The surface of the bacterial addiction module toxin RelE that concerns us is a patch of β-strands flanked by helices, where hydrophobic side chains lie among charged ones. The binder is a 125-residue nanobody, and both chains are numbered sequentially, without an antibody numbering scheme. All structures and binding outcomes here are computational estimates, and none has been measured.

Target: MTYRILYTEEAARRIGKLDKAVKERVGKAIKKLSEQPELGKRLTGLLSDRWSYRVGDWRILYKVKKNEVLILILTVGHRREVYDL

Starting binder: EVQLVESGGGLVQAGGSLRLFCAASGFTLSSYDVAWLRQAPGKRREWVAYIFRDGHTVYADSVRDRFTISRDNAKNTVSLQMNSLKPEDTAIYFCAAGRPPPDGYSWFLFQFDHWGQGTQVTVSS

The predicted pose of the binder on its target:
């Protein structure tokens, strides 16, 4: 089953600023996640449904909304920046 | 001419309801995913509700169970029913329409093709 992908404005802005090669790799990763949302690492926390998926030095932070068959891409950031998300 | 026009905004007391409408002219809205977004004074614009071409809907956590997005293809409109309104819902509300790229990726959806001018919603306490 393929999940629909929705981006926050922040995620779209950050993806748009990536170098072409990194953007393509991130796009392919998001396609993989749409087919298998649990490929990432589920982040711990109170009531959190947040996930992180590694693409080289970059991280894709996302939520999986199973009832809606949807992935919400929250942001994409360099690994040093992910702590601040 | 291609246009989206919002209507239905106004002043309402907390706990009240409003229904916003987004009407398209010059193109067929049923071929588009449609979002409602809002921008409160001094804040960044945030999405509120999304309806896909096939009628599937998704909502921001802050409005879940209070707002309902729906489409009326016969009237070429999308509407947003807003119940249990709070002062925090005060904002300019925009509708926007976009289509996914032909390659099936939906990651470009925040590059909406058409935007309305916005309608003001003010919720007083």
């Amino acid at each position: 089953m393929t999940y629909r992908i929705l981006y926050t404005e922040e995620a779209a802005r950050r993806i748009g600023k990536l170098d072409k090669a990194v953007k393509e790799r991130v796009g392919k990763a998001i396609k993989k996640l749409s087919e298998q949302p649990e490929l990432g690492k589920r982040l711990t926390g109170l009531l959190s449904d947040r996930w992180s998926y590694r693409v080289g030095d970059w991280r894709i932070l996302y939520k999986v909304k199973k009832n809606e068959v949807l992935i919400l891409i929250l942001t994409v950031g360099h690994r040093r920046e992910v702590y601040d998300l | 001419e291609v246009q989206l026009v919002e209507s239905g905004g106004g002043l309402v007391q907390a706990g009240g309801s409003l229904r916003l409408f987004c009407a398209a002219s010059g193109f067929t809205l049923s071929s588009y995913d449609v979002a409602w977004l809002r921008q409160a004074p001094g804040k960044r614009r945030e999405w509120v509700a999304y309806i896909f071409r096939d009628g599937h809907t998704v909502y921001a956590d802050s409005v879940r169970d209070r707002f309902t997005i729906s489409r009326d293809n016969a009237k070429n409109t999308v509407s947003l029913q807003m119940n249990s309104l709070k002062p925090e819902d005060t904002a300019i509300y925009f509708c926007a329409a976009g289509r996914p790229p032909p390659d099936g990726y939906s990651w470009f959806l925040f590059q909406f093709d058409h935007w309305g001018q916005g309608t003001q919603v003010t919720v007083s306490s």

Each variant is made from the best design so far, called the parent, and compared with it. Mutations are always on the binder.

We begin with F52→N + S106→V, in CDR2 and CDR3. The starting binder cannot be placed reliably on RelE, so neither old residue has assignable contacts. Against the parent, the pair is predicted to bind more weakly. Its placement is also uncertain, which leaves no structural explanation.

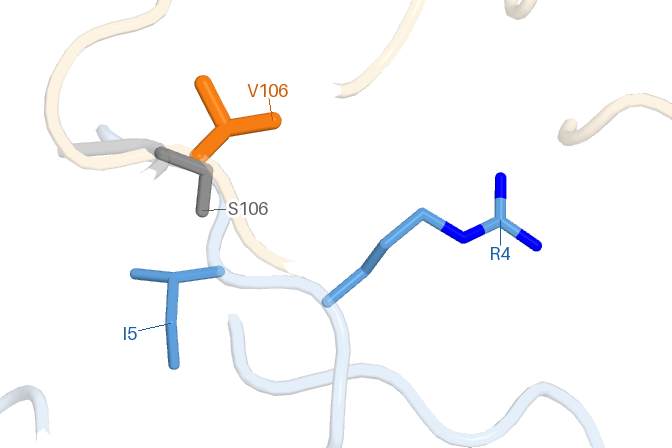
S106→V near target R4 and I5, with the old side chain gray, the new one orange and target residues blue. Here and below, any dashes link polar atoms that lie close in one sampled model; the description keeps to bonds found in a majority of the models.

F52→Y adds a hydroxyl to the same CDR2 ring, whose partners are still unknown. With this mutation, predicted binding goes down. No dependable pose emerges, so we learn only that tyrosine does not stand in for phenylalanine in this background.

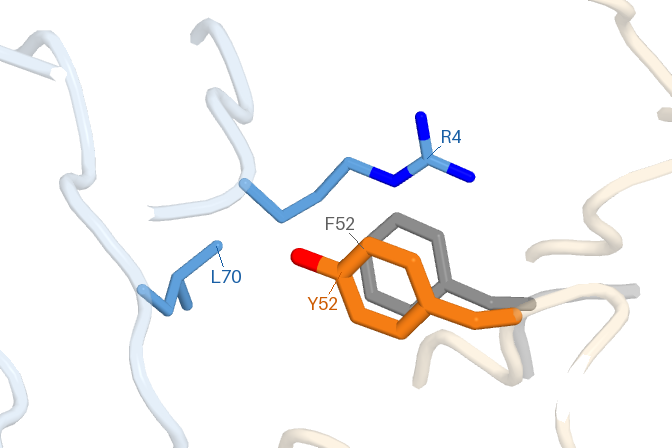
F52→Y beside target R4 and L70.

R53→S + W107→Y removes a positive charge from CDR2 and shrinks an aromatic side chain in CDR3, again at positions without assignable contacts. Predicted affinity shows a large improvement, and this variant becomes the parent. A defined pose now appears. Binder Y107 lies against target R4 and L6, hydrogen-bonds to R4, and pairs its backbone with those of I5 and Y7, much as neighboring strands do in a sheet. Binder S53 makes no lasting contact. The smaller ring may fit the strand better, and losing arginine may ease repulsion near target R4, but we cannot separate the two effects.

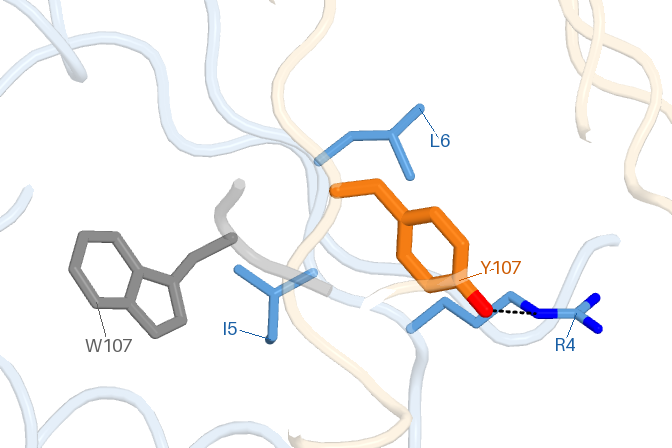
W107→Y with target R4, I5 and L6, the old binder laid onto the new pose.

D54→N replaces a CDR2 aspartate that forms a salt bridge with target R4. Compared with the parent, modelled binding is far weaker. The binder no longer settles into a reliable pose. Asparagine has nearly the shape of aspartate but no charge, so the likely cause is lost attraction to the arginine.

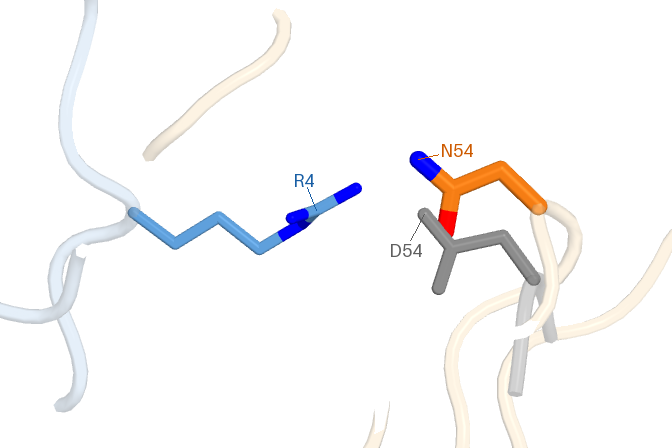
D54→N beside target R4.

Y105→D changes a CDR3 tyrosine that rests on target I5 and K31 and shares a backbone hydrogen bond with I5. Predicted binding falls steeply, and the pose becomes uncertain. One might expect aspartate to suit a nearby lysine, but lysine also offers a long hydrocarbon stem. The ring probably covers that stem and the isoleucine in a way a short carboxylate cannot.

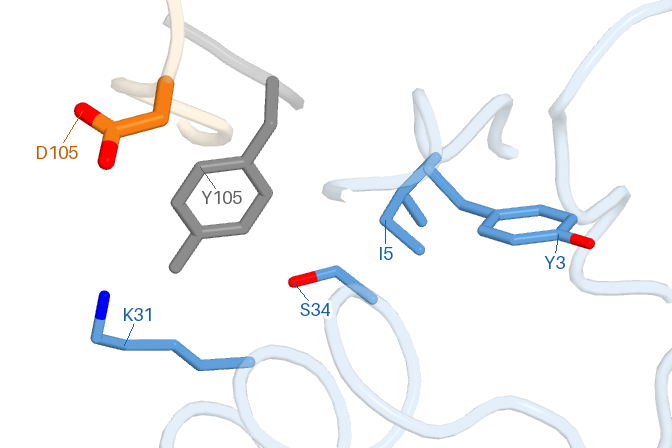
Y105→D with target Y3, I5, K31 and S34, the variant laid onto the parent's pose.

Y59→D makes the same substitution in CDR2, where the tyrosine only grazes target K65. Computed affinity improves over the parent, and D59 is carried forward. The aspartate also just brushes K65, while a salt bridge from binder framework R45 to target E9 disappears. These contacts do not explain the gain, although longer-range attraction to the lysine is plausible.

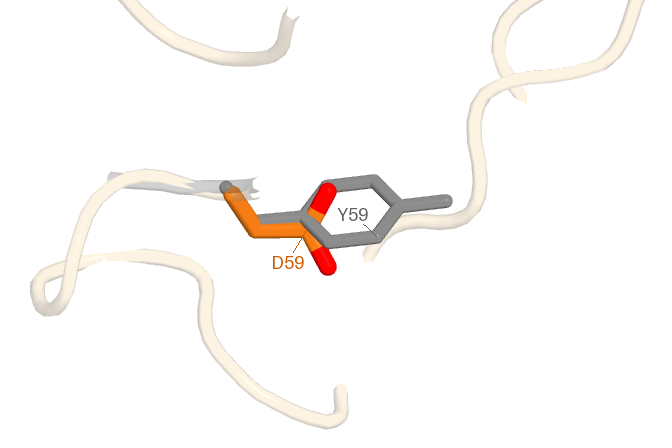
Y59→D, with no target residue close enough to be drawn.

D59→N + L109→D neutralizes that residue at the fringe of target K65 and replaces a CDR3 leucine, which packs against target L6 and Y7 and hydrogen-bonds backbone to backbone with Y7. The pair is predicted to be far weaker than the parent. The pose shifts: N59 still grazes K65, but D109 merely skims target K23. Binder Y105 loses its hold on I5 and Y107 its packing on R4, although R45 regains E9 and Y50 meets L6. A charge on the hydrophobic strand surface is the likelier cause, though it is not tested alone.

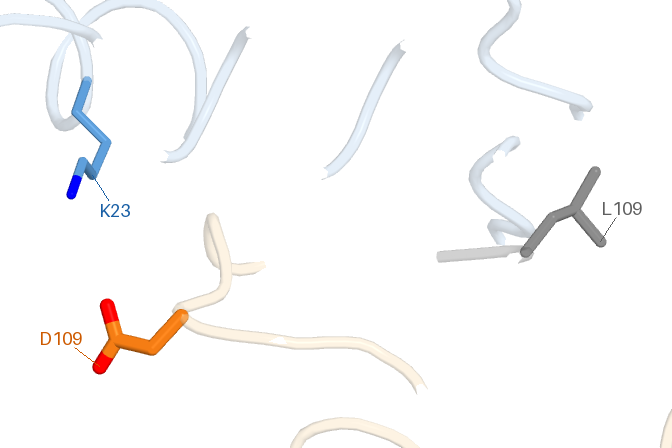
L109→D with target K23, the old binder laid onto the new pose.

F108→I alters the CDR3 ring that sits on target Y7 and A12. Expected binding drops sharply from the parent's. Isoleucine touches the same residues, and binder Y50 gains contact with target L6, so the contacts alone do not account for the drop. Perhaps a β-branched side chain fills this space less well than a flat ring.

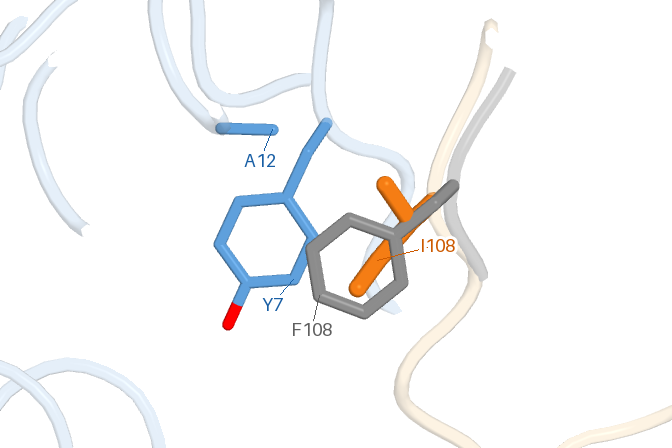
F108→I beside target Y7 and A12.

F52→Q returns to the CDR2 phenylalanine, which in this parent lies across target R4 and L6. Predicted affinity shows a large decline, and no trustworthy pose remains. A flexible polar amide is presumably a poor cover for leucine and the stem of arginine. The earlier tyrosine result suggests that even a hydroxyl is unwelcome here.

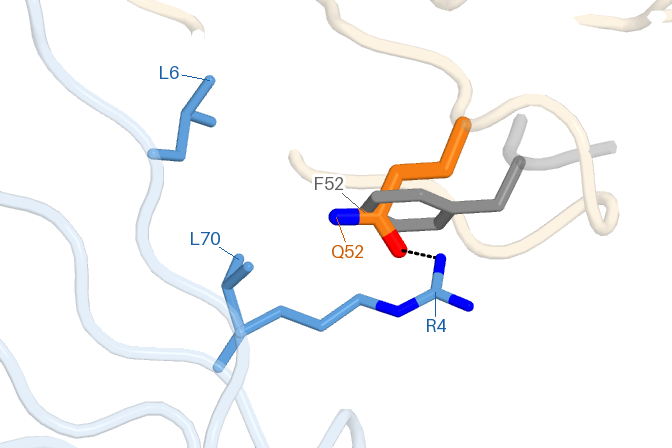
F52→Q among target R4, L6 and L70.

F52→E + Y107→W changes both rings that cover target R4 and L6, including the residue whose backbone pairs with I5 and Y7. Relative to the parent, modelled binding is far weaker. The binder cannot be placed with confidence. Glutamate probably shares glutamine's drawbacks, so this variant cannot tell us what tryptophan costs by itself.

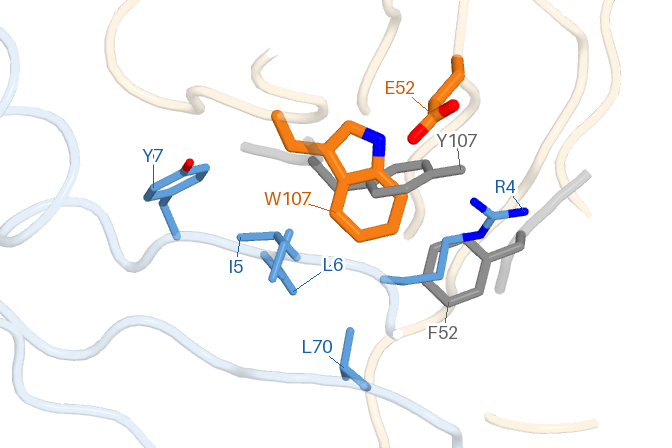
F52→E + Y107→W with target R4, I5, L6, Y7 and L70.

Y107→F + L109→F removes a hydroxyl from the residue on target R4 and L6 and enlarges the one on L6 and Y7. Predicted binding is far down from the parent's, with no reliable pose. Notice that both replacements are hydrophobic. The hydroxyl may matter, or the larger residue at 109 may crowd the backbone pairing, or both.

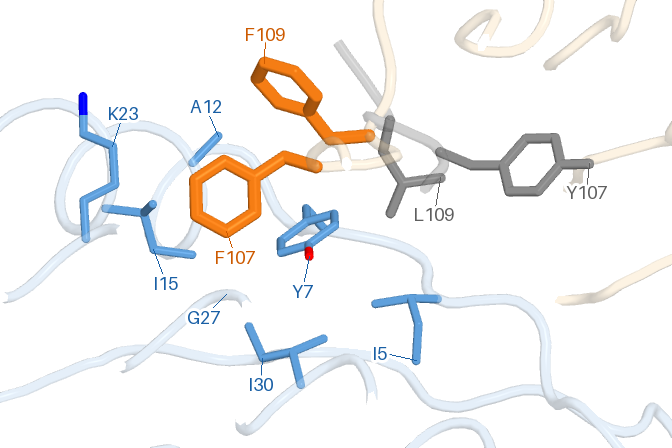
Y107→F + L109→F with target residues including I5, Y7, A12 and I15, the variant laid onto the parent's pose.

Y107→P + L109→F changes the same two residues, both hydrogen-bonded to the target strand's backbone. Computed affinity declines greatly. In a shifted pose, P107 lies on target Y7 and I15, and F109 has no consistent partner. Binder F52 leaves L6, F108 leaves Y7, and Y105 loses its backbone bond to I5. New contacts from binder R45 to E9, and from W47 and Y50 to L6, do not compensate. Proline lacks a backbone NH and would be expected to disrupt strand pairing, though F109 may contribute too.

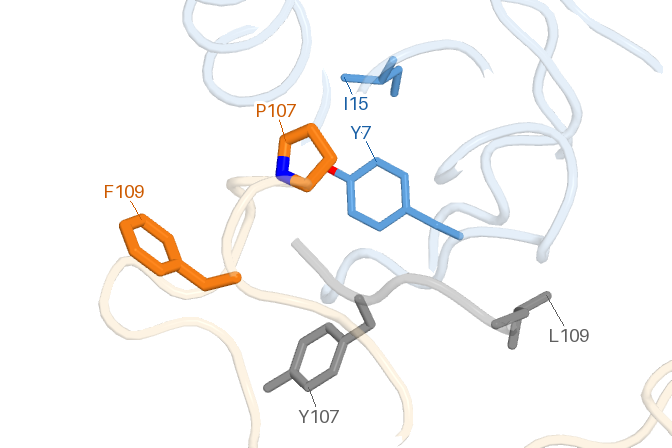
Y107→P + L109→F with target Y7 and I15, the old binder laid onto the new pose.

D54→N + H56→Y alters two CDR2 neighbors of target R4: the aspartate bridges to it, and the histidine hardly reaches it. Against the parent, the pair is predicted to bind far more weakly. The pose is again unresolved. Losing the charge was enough to do this earlier, and tyrosine evidently offers no rescue.

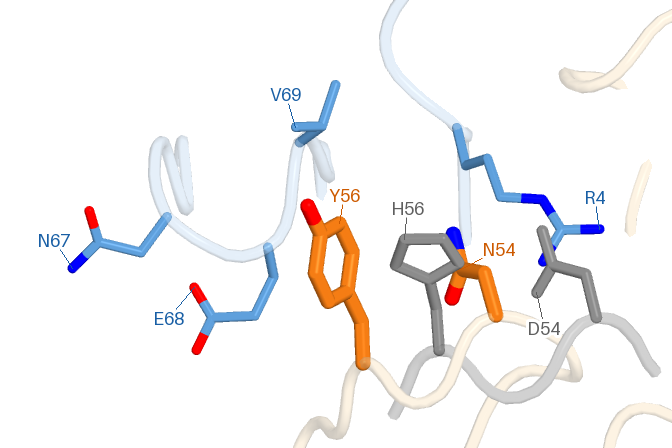
D54→N + H56→Y with target R4, N67, E68 and V69.

G98→Q + F110→G changes a CDR3 glycine with no steady target partner and a phenylalanine that leans on target E9. Predicted binding goes up, and both mutations pass into the parent. Q98 still has no stable contact, G110 only brushes E9, and binder R45 recovers its salt bridge to E9. Removing the ring may give arginine room to reach the glutamate, although an effect of Q98 on the loop cannot be excluded.

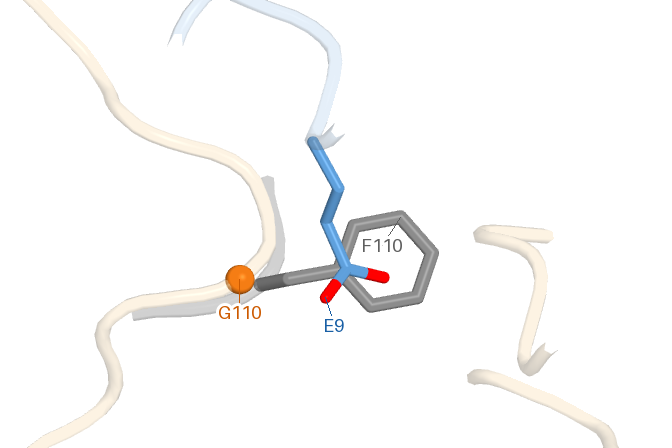
F110→G beside target E9.

Y105→M + L109→Y replaces the tyrosine on target I5 and K31 and the leucine that now covers L6, Y7 and T8. Modelled affinity shows a large decline from the parent. M105 only skims target T2, Y3, I5 and S34, while Y109 spreads from L6 to E9. Both positions lose their backbone hydrogen bonds, and binder Y50 replaces F52 on L6. Broader contact apparently cannot make up for lost strand pairing.

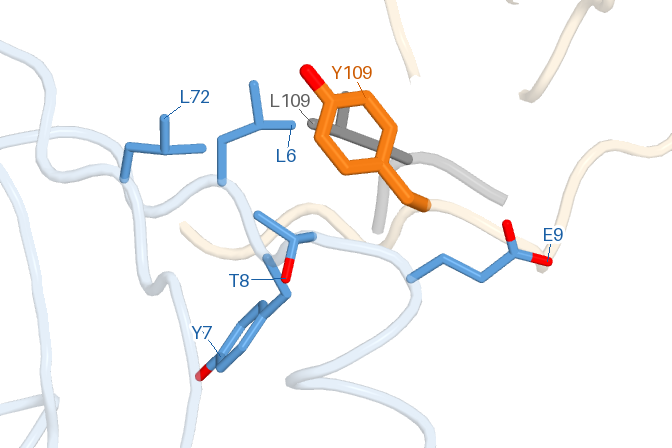
L109→Y with target L6, Y7, T8, E9 and L72.

F52→Q + S106→M changes the ring on target R4 and L6 together with a CDR3 serine lightly touching I5 and Y7. Expected binding is far weaker than the parent's, and the placement is uncertain. Glutamine alone behaved similarly, so methionine's own effect remains unknown.

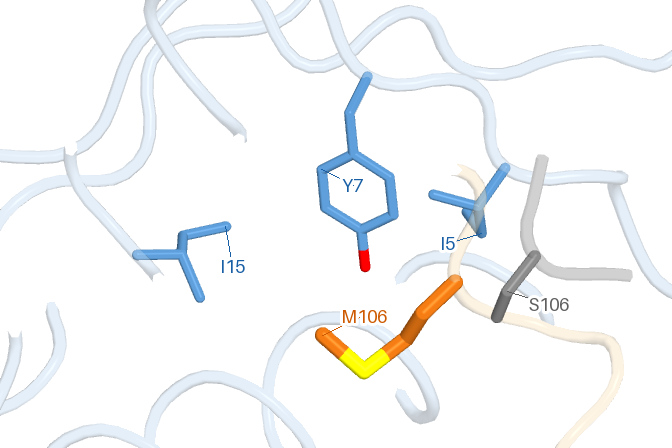
S106→M near target I5, Y7 and I15.

F108→M puts a flexible, unbranched side chain in place of the ring on target Y7 and A12. Predicted binding goes down. Methionine keeps Y7 but loses A12, while binder F52 gains target L70. The penalty is milder than isoleucine's, albeit in a different parent, and both results suggest that this site prefers a broad aromatic face.

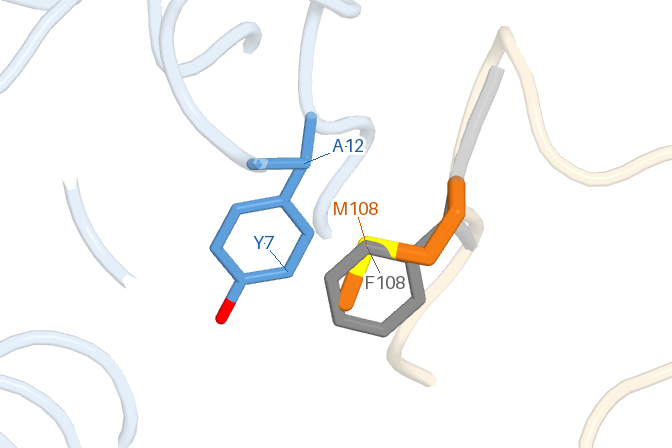
F108→M beside target Y7 and A12.

The best design overall carries R53→S + Y59→D + G98→Q + W107→Y + F110→G. It has a confidently modelled interface and is predicted to bind far better than the start.

Final binder: EVQLVESGGGLVQAGGSLRLFCAASGFTLSSYDVAWLRQAPGKRREWVAYIFSDGHTVDADSVRDRFTISRDNAKNTVSLQMNSLKPEDTAIYFCAAQRPPPDGYSYFLGQFDHWGQGTQVTVSS

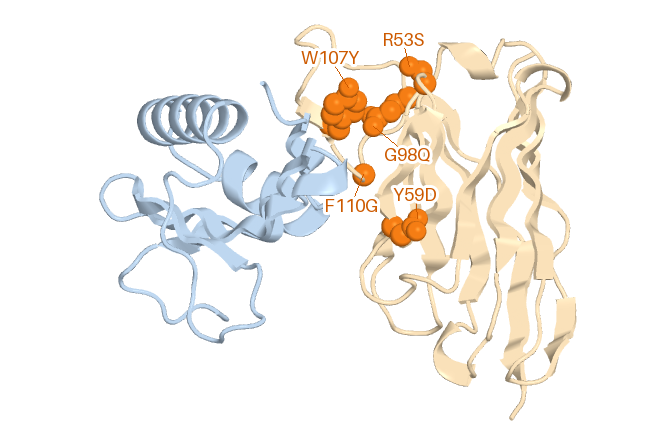
The whole final complex, with RelE pale blue, the binder pale orange and side chains that differ from the start as orange spheres.

What, then, does RelE want from a binder? The predictions favor a CDR3 that runs alongside the target strand, with backbone hydrogen bonds from binder positions 105, 107 and 109 to target I5 and Y7. They favor tyrosine at 105 over I5 and K31, tyrosine at 107 over R4 and L6, phenylalanine at 108 against Y7 and A12, and leucine at 109 across L6, Y7 and T8. The evidence at 107 and 109 comes only from paired mutations. In CDR2, they favor phenylalanine at 52 on target R4 and L6, and a negative charge at 54 to pair with R4.

Around this core, binder W47 rests on target L72, V58 rests on K65 and L70, and D61 forms salt bridges with K63 and K65, though none of these positions is varied. Aspartate is preferred to tyrosine at 59, and a small residue at 110 may help binder R45 reach target E9. The predictions argue against neutralizing 54, adding polarity at 52, giving up the rings at 105 and 108, and risking the strand pairing with proline at 107 or with charge or extra bulk at 109.